# Fitting a nanobody to a psyllid glutathione S-transferase

How do you grip a surface where oily side chains sit among charged ones? This site on glutathione S-transferase 1 from Psyllidae mixes phenylalanine and leucine, which are favorable to bury, with arginine and lysine, which are costly to take out of water without a partner.

The target sequence: MGLILHEIIASPPVRAVKLCLTELGLEAEYKTCNLLAREQFSDEYLKLNPQHTVPTLEDGDLIVWDSHAINAYLVSAYGKNDALYPKDPKVRALVDQRLHFDSGVLFSALRNIGLKIFFKNEKEIPEEDKLRAREALDFAEKFLQGRKFITGDTYNIADFSIYTTASALVALVPGLEKYPNLAKYFDLCKSSFKGISHDEEGLQAFKGLVQQKLSGK

The starting nanobody: QVQLQESGGGSVQAGGSLRLSCVASGSISDILPMDWYRQAPGKQRELVAGIIDEDDIVYGDFVKGRFTISRDNAKNTVYLQMDSLKPEDTAVYYCAALVETENGGIERYWGHGTQVTVSS

Backbone model:
């Protein structure tokens, strides 16, 4: 039974799934869905994922999207243990809280800016969007106080999501790199994640696209 | 609500040209990504071309330089210049607009379509 991941290399939620796949020692067939070419809106893709988003995972007859759901599924179905998505209710509650923080606060801030840059060709990030990004990173900074990783001493799927979203947001919005706990966190994730070399390629691709759009090219 | 009105379809012999137009009206922004799709009988709709502005244009693989998309923001109009037409280009051509929803998603609005028929 083979995994198929519909993806684009630069997408932070795609990066989070690729980090999880590598951490679990899983291989997937990658099918690029070029969002700039509107491939997510083809009739074929809409039958697969009516929300027209990446990542989307196929595992046999299962089709699931939202990187948080994908990663929870991958650990539950294929993990040799529960370290990346612990079953202990108190630990899992904290992991789930961080995943919902990513969806509702951190990634929401990044997505709003990305929409304006990539689909509305805005050349400057509005101040209210910068404020939302700062507020989101302020919370991530506080969550890291007294912790190595976003939930404690070891990393899990919440870190794949928070790291990939936060690193993209910091790269996108000037002046956000000043958070000391977040800076230590980035360094620790880079030295800890098994998939970091591939993930860095995704981050650099994201930066390249942003630079191209903001320069008018 | 966004409303899209296509025009310019018709019949032409192979090797000929047509220019399609799509006028957008309603609740539109200054920058609204706009696309052309086509659907031949018994086939799925496929992207022909899309434009945000002159620096952000995409074409379907089958176009191979034969079609050119452009827009006139003052008229809220997008154009598709179709040259070197082939019988395989026979289809209903649809204009589509991509609109940001209040929830931060993207919704797609469609025109009614215009028939293009290329005879051999």
């Amino acid at each position: 039974m083979g995994l198929i991941l519909h993806e684009i290399i630069a997408s932070p939620p795609v990066r989070a799934v690729k980090l999880c796949l590598t951490e679990l020692g899983l291989e997937a067939e990658y099918k690029t869905c070029n969002l700039l070419a509107r491939e997510q809106f083809s009739d074929e893709y809409l039958k697969l994922n009516p929300q027209h988003t990446v990542p989307t995972l196929e595992d046999g007859d299962l089709i699931v999207w939202d990187s948080h759901a994908i990663n929870a599924y991958l650990v539950s179905a294929y993990g040799k243990n529960d370290a990346l998505y612990p079953k202990d209710p108190k630990v899992r509650a904290l992991v789930d809280q961080r995943l919902h923080f990513d969806s509702g606060v951190l990634f929401s801030a990044l997505r709003n800016i990305g929409l304006k840059i990539f689909f509305k060709n805005e050349k400057e990030i509005p101040e209210e969007d910068k404020l939302r990004a700062r507020e989101a990173l302020d919370f991530a900074e506080k969550f890291l106080q007294g912790r190595k990783f976003i939930t404690g001493d070891t990393y899990n799927i919440a870190d794949f999501s928070i790291y990939t979203t936060a690193s993209a947001l910091v790269a996108l919005v000037p002046g956000l790199e000043k958070y000391p706990n977040l800076a230590k966190y980035f360094d620790l994730c880079k030295s800890s994640f098994k998939g970091i070399s591939h993930d860095e390629e995704g981050l650099q691709a994201f930066k390249g696209l942003v630079q191209q759009k903001l320069s008018g090219k | 609500q966004v409303q899209l009105q296509e025009s310019g379809g018709g019949s032409v012999q192979a090797g000929g040209s047509l220019r399609l137009s799509c006028v957008a009206s309603g609740s539109i922004s200054d920058i609204l990504p706009m696309d052309w799709y086509r659907q031949a009988p018994g086939k799925q709709r496929e992207l022909v071309a899309g434009i945000i502005d002159e620096d952000d244009i995409v074409y379907g693989d089958f176009v191979k330089g034969r079609f050119t998309i452009s827009r006139d923001n003052a008229k809220n109009t997008v154009y598709l210049q179709m040259d070197s037409l082939k019988p395989e280009d026979t289809a209903v051509y649809y204009c589509a607009a991509l609109v940001e929803t209040e929830n931060g998603g993207i919704e797609r609005y469609w025109g009614h379509g215009t028939q293009v028929t290329v005879s051999s």

All structures and binding effects here are computed, not measured in a lab. Each mutant is built on the best design so far and compared with it. Numbering is sequential along each chain, and residues belong to the binder unless marked as the target's.

## Around the target's Phe119

Pro33 and Ile52 rest against target Phe119, and Ile52 also meets target Asn121. Glu100 touches target Leu115 and forms a salt bridge with target Lys120. Do Pro33Leu, Ile52Trp and Glu100Asp push predicted affinity up or down?

Result: Far down. No reliable pose emerges, but the larger side chains may crowd the target's ring.

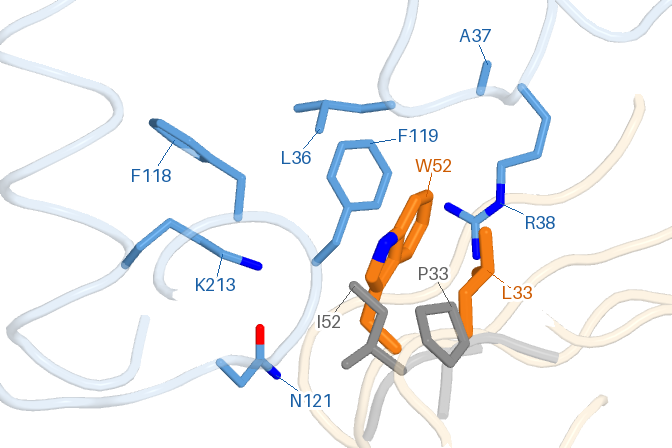
Ile52Trp and Pro33Leu overlaid on the earlier pose near target Phe119 and Asn121, with old side chains gray, new ones orange and target residues blue. Here and below, any dashes link polar atoms that lie close in one sampled model; some don't hold up in repeat predictions, and the text doesn't count them.

Ile106 shares target Phe119 with Ile52, touches target Leu115 and makes a backbone hydrogen bond to target His52. Good or bad for predicted binding: Ile52Leu with Ile106Thr?

Result: Bad. The binder's placement becomes uncertain. Threonine offers less nonpolar surface and leucine branches differently, so either could loosen the packing.

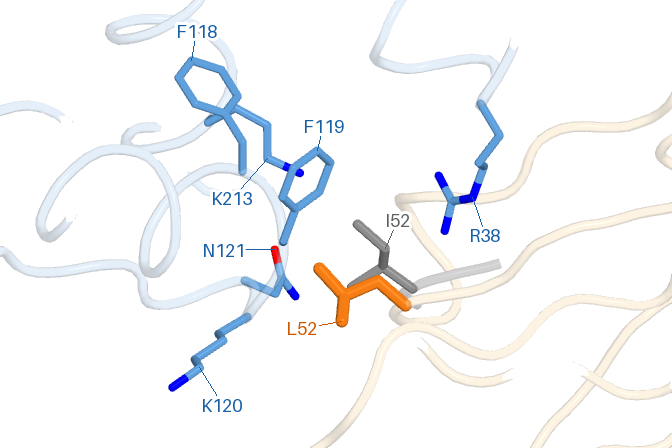
Ile52Leu beside target Phe118, Phe119 and Asn121.

Asp35 forms a salt bridge with target Arg38, while Asp53 hydrogen-bonds to target Asn121, which Ile52 also touches. Consider Asp35Trp, Ile52Phe and Asp53Phe. Do they raise, lower or preserve modelled binding?

Result: They lower it sharply, leaving no trustworthy pose. Trading polar partners for bulky rings is a plausible cause.

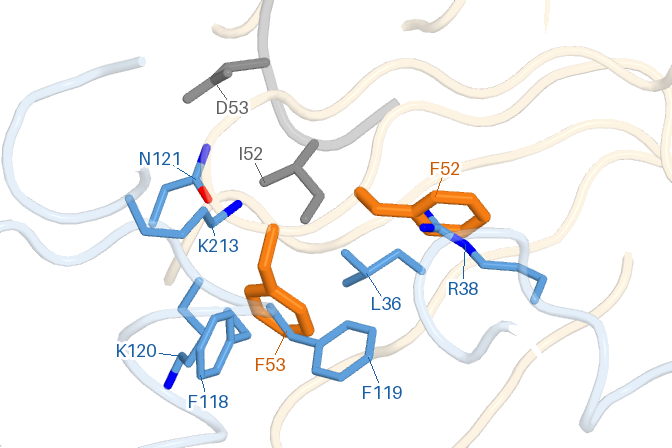
Ile52Phe and Asp53Phe overlaid on the earlier pose near target Phe119 and Asn121.

## CDR3 and its neighbors

Arg108 lies against target Phe41 and hydrogen-bonds to its backbone. Gly104 grazes target Arg111 and Leu115, and Glu102 has no lasting contact. What is the impact of Glu102Pro, Gly104Ala and Arg108Met on computed binding strength?

Result: It increases, and all three carry forward. Met108 packs against target Arg38 and Phe41, Ile106 reaches that same ring, and Glu107 hydrogen-bonds to target His52, although framework contacts with target Asp43 disappear. Methionine may help by removing a positive charge near the target's arginine, while proline and alanine may stiffen the loop.

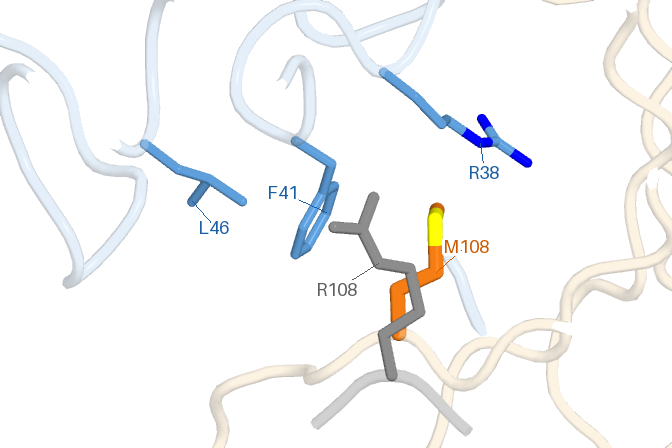
Arg108Met beside target Arg38 and Phe41.

Ile106 now touches target Phe41 and Phe119, Ala104 brushes the helix around target Asn112, and Asp53 still bonds to target Asn121. Would you expect Asp53Tyr, Ala104Leu and Ile106Pro to move predicted affinity up or down?

Result: Steeply down, with no dependable pose. Proline could distort the loop, and the other two add bulk that may not fit.

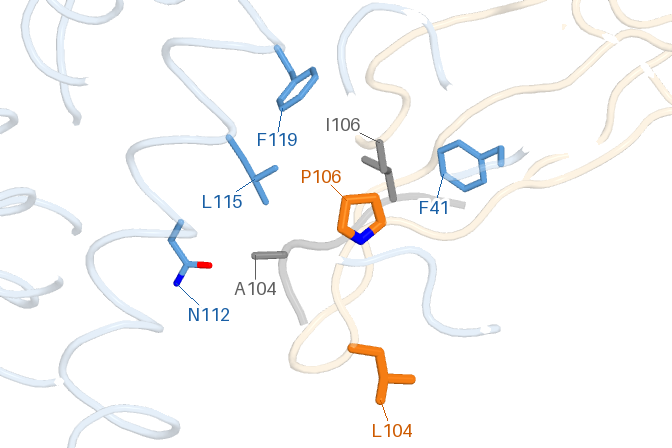
Ile106Pro and Ala104Leu near target Phe41, Leu115 and Phe119.

Asp56 pairs with target Lys213, and Leu98 leans on target Phe119. Are Asp56Tyr and Leu98Tyr good or bad for modelled binding?

Result: Bad. The pose is unresolved, but tyrosine cannot replace aspartate's charge, and a ring may be too large at position 98.

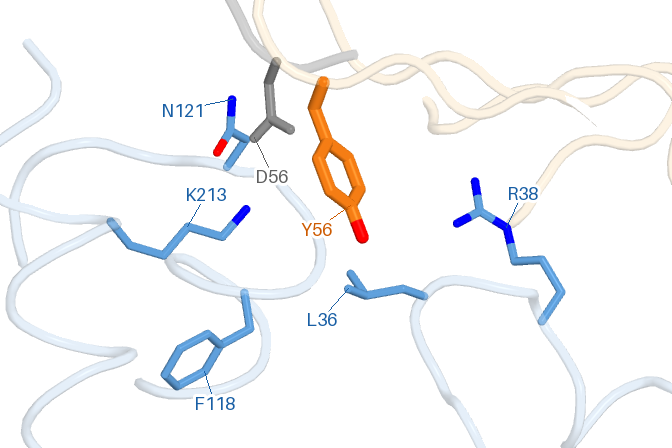
Asp56Tyr near target Lys213 and Phe118.

## Around the target's Lys120

Leu32 skims target Phe119 and Lys120, Asp53 bonds to target Asn121, and Met108 contacts target Arg38 and Phe41. Do Leu32Asn, Asp53Asn and Met108Tyr raise, lower or preserve predicted binding?

Result: They roughly preserve it and are not kept. Asn32 hydrogen-bonds to the backbone of target Lys120, Asn53 retains its bond, and Tyr108 holds target Phe41 but not Arg38. Gains and losses may cancel.

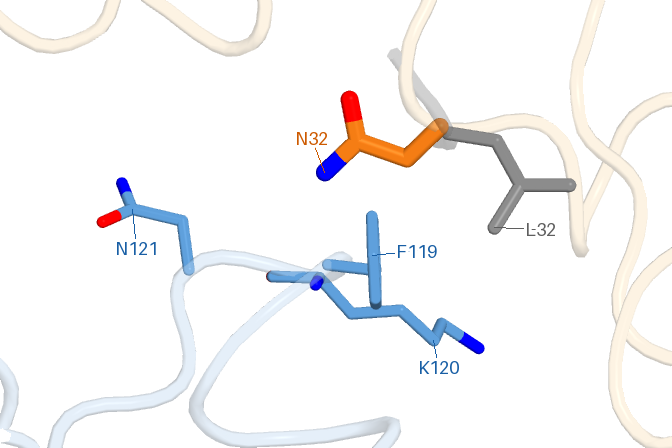
Leu32Asn beside target Phe119, Lys120 and Asn121.

Ile31 lightly touches target Lys120, Asp35 pairs with target Arg38, and Ile52 sits against target Phe119 and Asn121. How do Ile31Leu, Asp35Ile and Ile52Leu affect computed binding strength?

Result: It decreases greatly, and no convincing pose is found. Removing Asp35 may leave the target's arginine without a partner, though reshaping position 52 could also contribute.

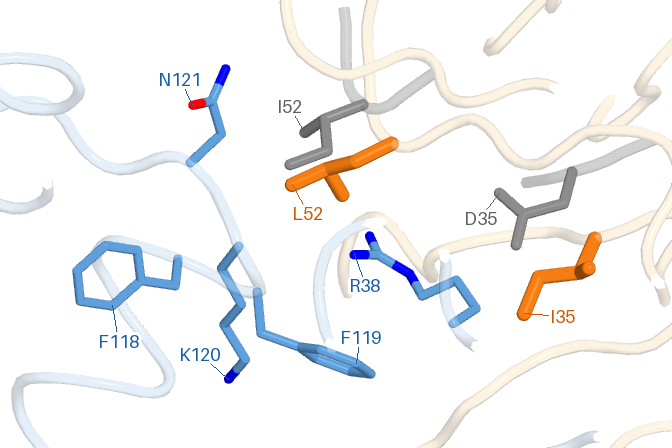
Ile52Leu and Asp35Ile near target Arg38 and Phe119.

Glu100 contacts target Leu115 and Lys120, while Ala104 only brushes target Arg111, Asn112 and Leu115. Do Glu100Tyr and Ala104Ile push predicted affinity up or down?

Result: Neither direction, it seems, so the best design so far stays. Tyr100 gives up the salt bridge but still touches target Leu115 and hydrogen-bonds to target Asn112, which may compensate. Ile104 makes little contact.

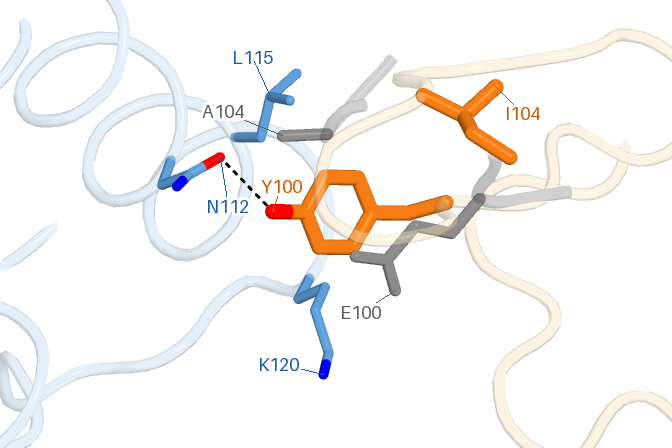
Glu100Tyr and Ala104Ile near target Asn112, Leu115 and Lys120.

## CDR2 and the target's Asn121

Ile52 and Leu98 both meet target Phe119, with Ile52 extending to target Asn121. Good or bad for modelled binding: Ile52Ser with Leu98Ile?

Result: Bad. Both new residues make only glancing contact, the binder shifts, and its polar links to target Asn121, Lys213 and His52 break. The original packing probably helps hold those partners in register.

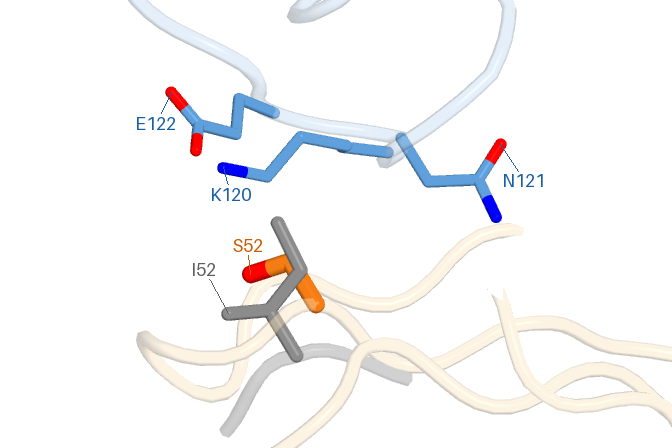
Ile52Ser near target Lys120, Asn121 and Glu122, with the old binder overlaid on the new pose.

Asp53 bonds to target Asn121, Asn103 grazes target Arg111, and Ile106 touches target Phe41 and Phe119. Consider Asp53Glu, Asn103Gly and Ile106Lys. Do they raise, lower or preserve predicted binding?

Result: They lower it substantially. Without a reliable pose the cause is uncertain, but burying lysine's charge in this oily spot is likely costly.

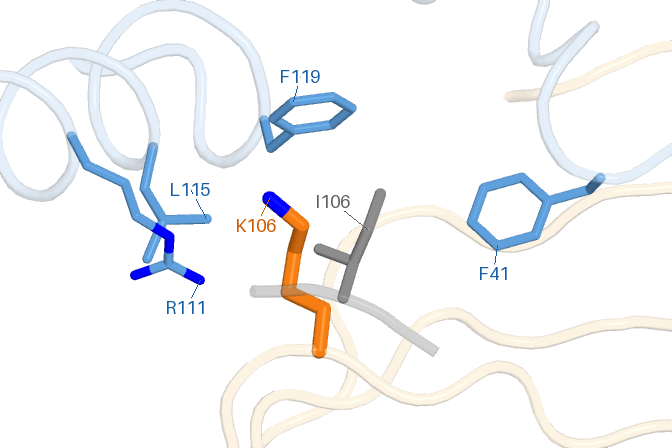
Ile106Lys near target Phe41, Arg111, Leu115 and Phe119.

Pro33 rests on target Phe119, and Val58 just reaches target Leu36. What do Pro33Ala and Val58Leu do to computed binding strength?

Result: It increases, and both are kept. Each new side chain lightly touches target Arg38, and Leu98 regains a contact with target Phe41, while packing against target Ala37 and Asn121 is lost. These contacts do not clearly explain the gain.

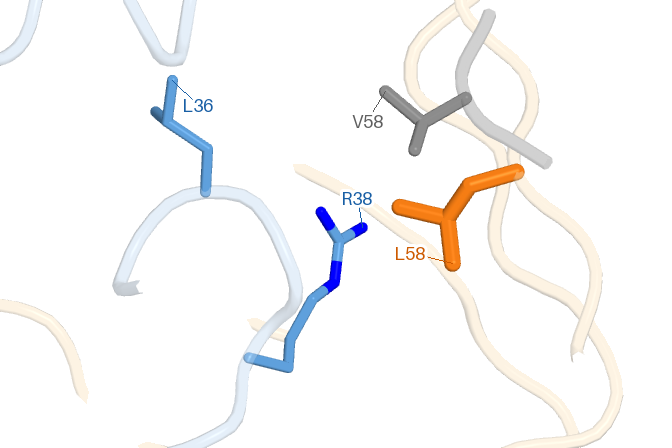
Val58Leu beside target Leu36 and Arg38.

Ile28, Glu54 and Asp55 have no persistent contact with the target. Do Ile28Thr, Glu54Pro and Asp55Ser send predicted affinity up or down?

Result: Up, and all three carry forward. Only Ser55 approaches the target, brushing its Asn121, so direct contacts explain little. A stiffer, less acidic CDR2 might position Asp53 and Asp56 better.

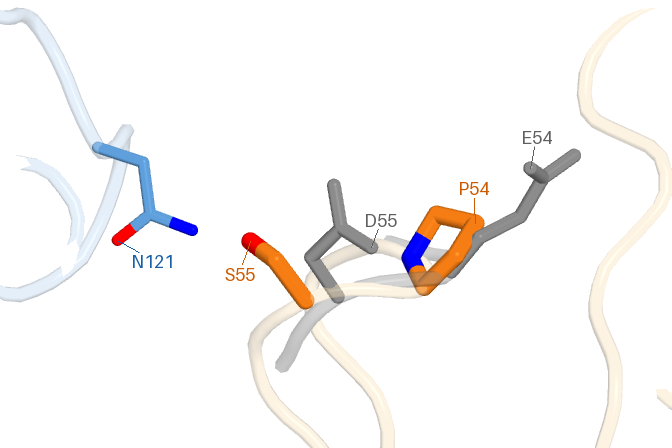
Asp55Ser and Glu54Pro near target Asn121.

## CDR3 and the target's His52

Ile106 now nestles among target Phe41, Leu115 and Phe119, its backbone bonded to target His52. The backbone of Asn103 bonds to target Arg111, and Thr101 has no stable contact. Are Thr101Leu, Asn103Gly and Ile106Gln good or bad for modelled binding?

Result: Bad. Gln106 keeps the backbone bond but loses the packing, neither Leu101 nor Gly103 holds a contact, and Glu100 switches from target Lys120 to target Arg111. Lost nonpolar contact is a likely contributor.

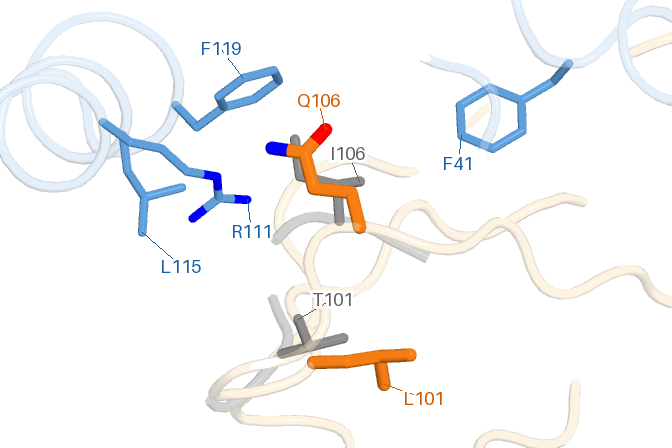
Ile106Gln and Thr101Leu near target Phe41, Leu115 and Phe119.

Leu32 lies against target Phe119 and Lys120, Ile106 covers the same oily patch as before, and Glu107 hydrogen-bonds to target His52. What is the impact of Leu32Ile, Ile106Asn and Glu107Leu on predicted binding strength?

Result: It decreases sharply. Ile32 preserves its contacts, but Asn106 retains only the backbone bond and Leu107 loses hold of the target. Giving up both the packing and the neighboring hydrogen bond probably explains the drop.

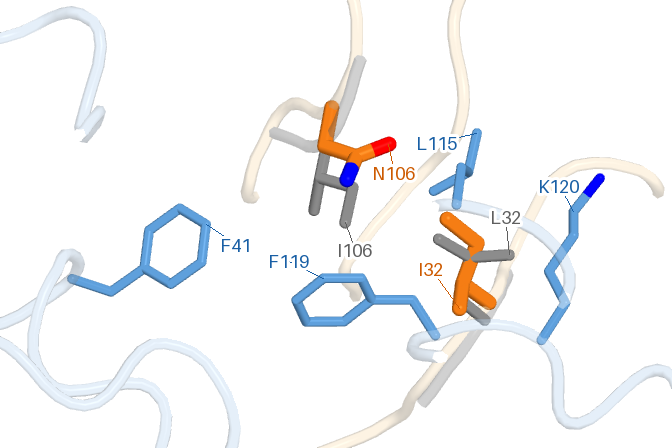
Ile106Asn and Leu32Ile near target Phe41, Leu115, Phe119 and Lys120.

## The whole interface

The best design overall carries Ile28Thr, Pro33Ala, Glu54Pro, Asp55Ser, Val58Leu, Glu102Pro, Gly104Ala and Arg108Met. It is predicted to bind far better than the start, with moderate confidence in the modelled interface.

Its sequence: QVQLQESGGGSVQAGGSLRLSCVASGSTSDILAMDWYRQAPGKQRELVAGIIDPSDILYGDFVKGRFTISRDNAKNTVYLQMDSLKPEDTAVYYCAALVETPNAGIEMYWGHGTQVTVSS

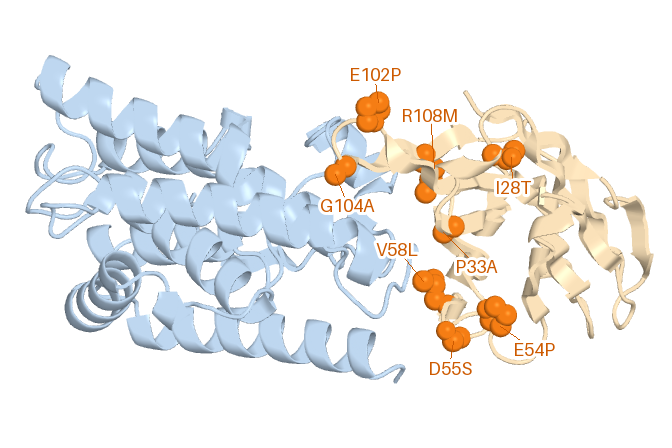
The final complex, with the target pale blue, the binder pale orange and side chains that differ from the start as orange spheres.

The predictions favor a nonpolar center: Ile106 among target Phe41, Leu115 and Phe119, with Leu32, Ile52 and Leu98 against target Phe119 and an uncharged Met108 on target Phe41. Every mutant replacing Ile52 or Ile106 fares worse, although none changes either alone.

Around that center, they favor polar partners: Asp35 for target Arg38, Asp56 for target Lys213, Glu107 for target His52, and aspartate or asparagine at position 53 for target Asn121. Position 100 appears to accept glutamate or tyrosine, and position 32 asparagine as well as leucine.

The predicted gains come mostly with substitutions at the edges, including prolines at loop positions that do not touch the target. Explore there, and avoid reshaping Ile52, putting polar residues or proline at position 106, or trading the paired aspartates for bulky, uncharged side chains.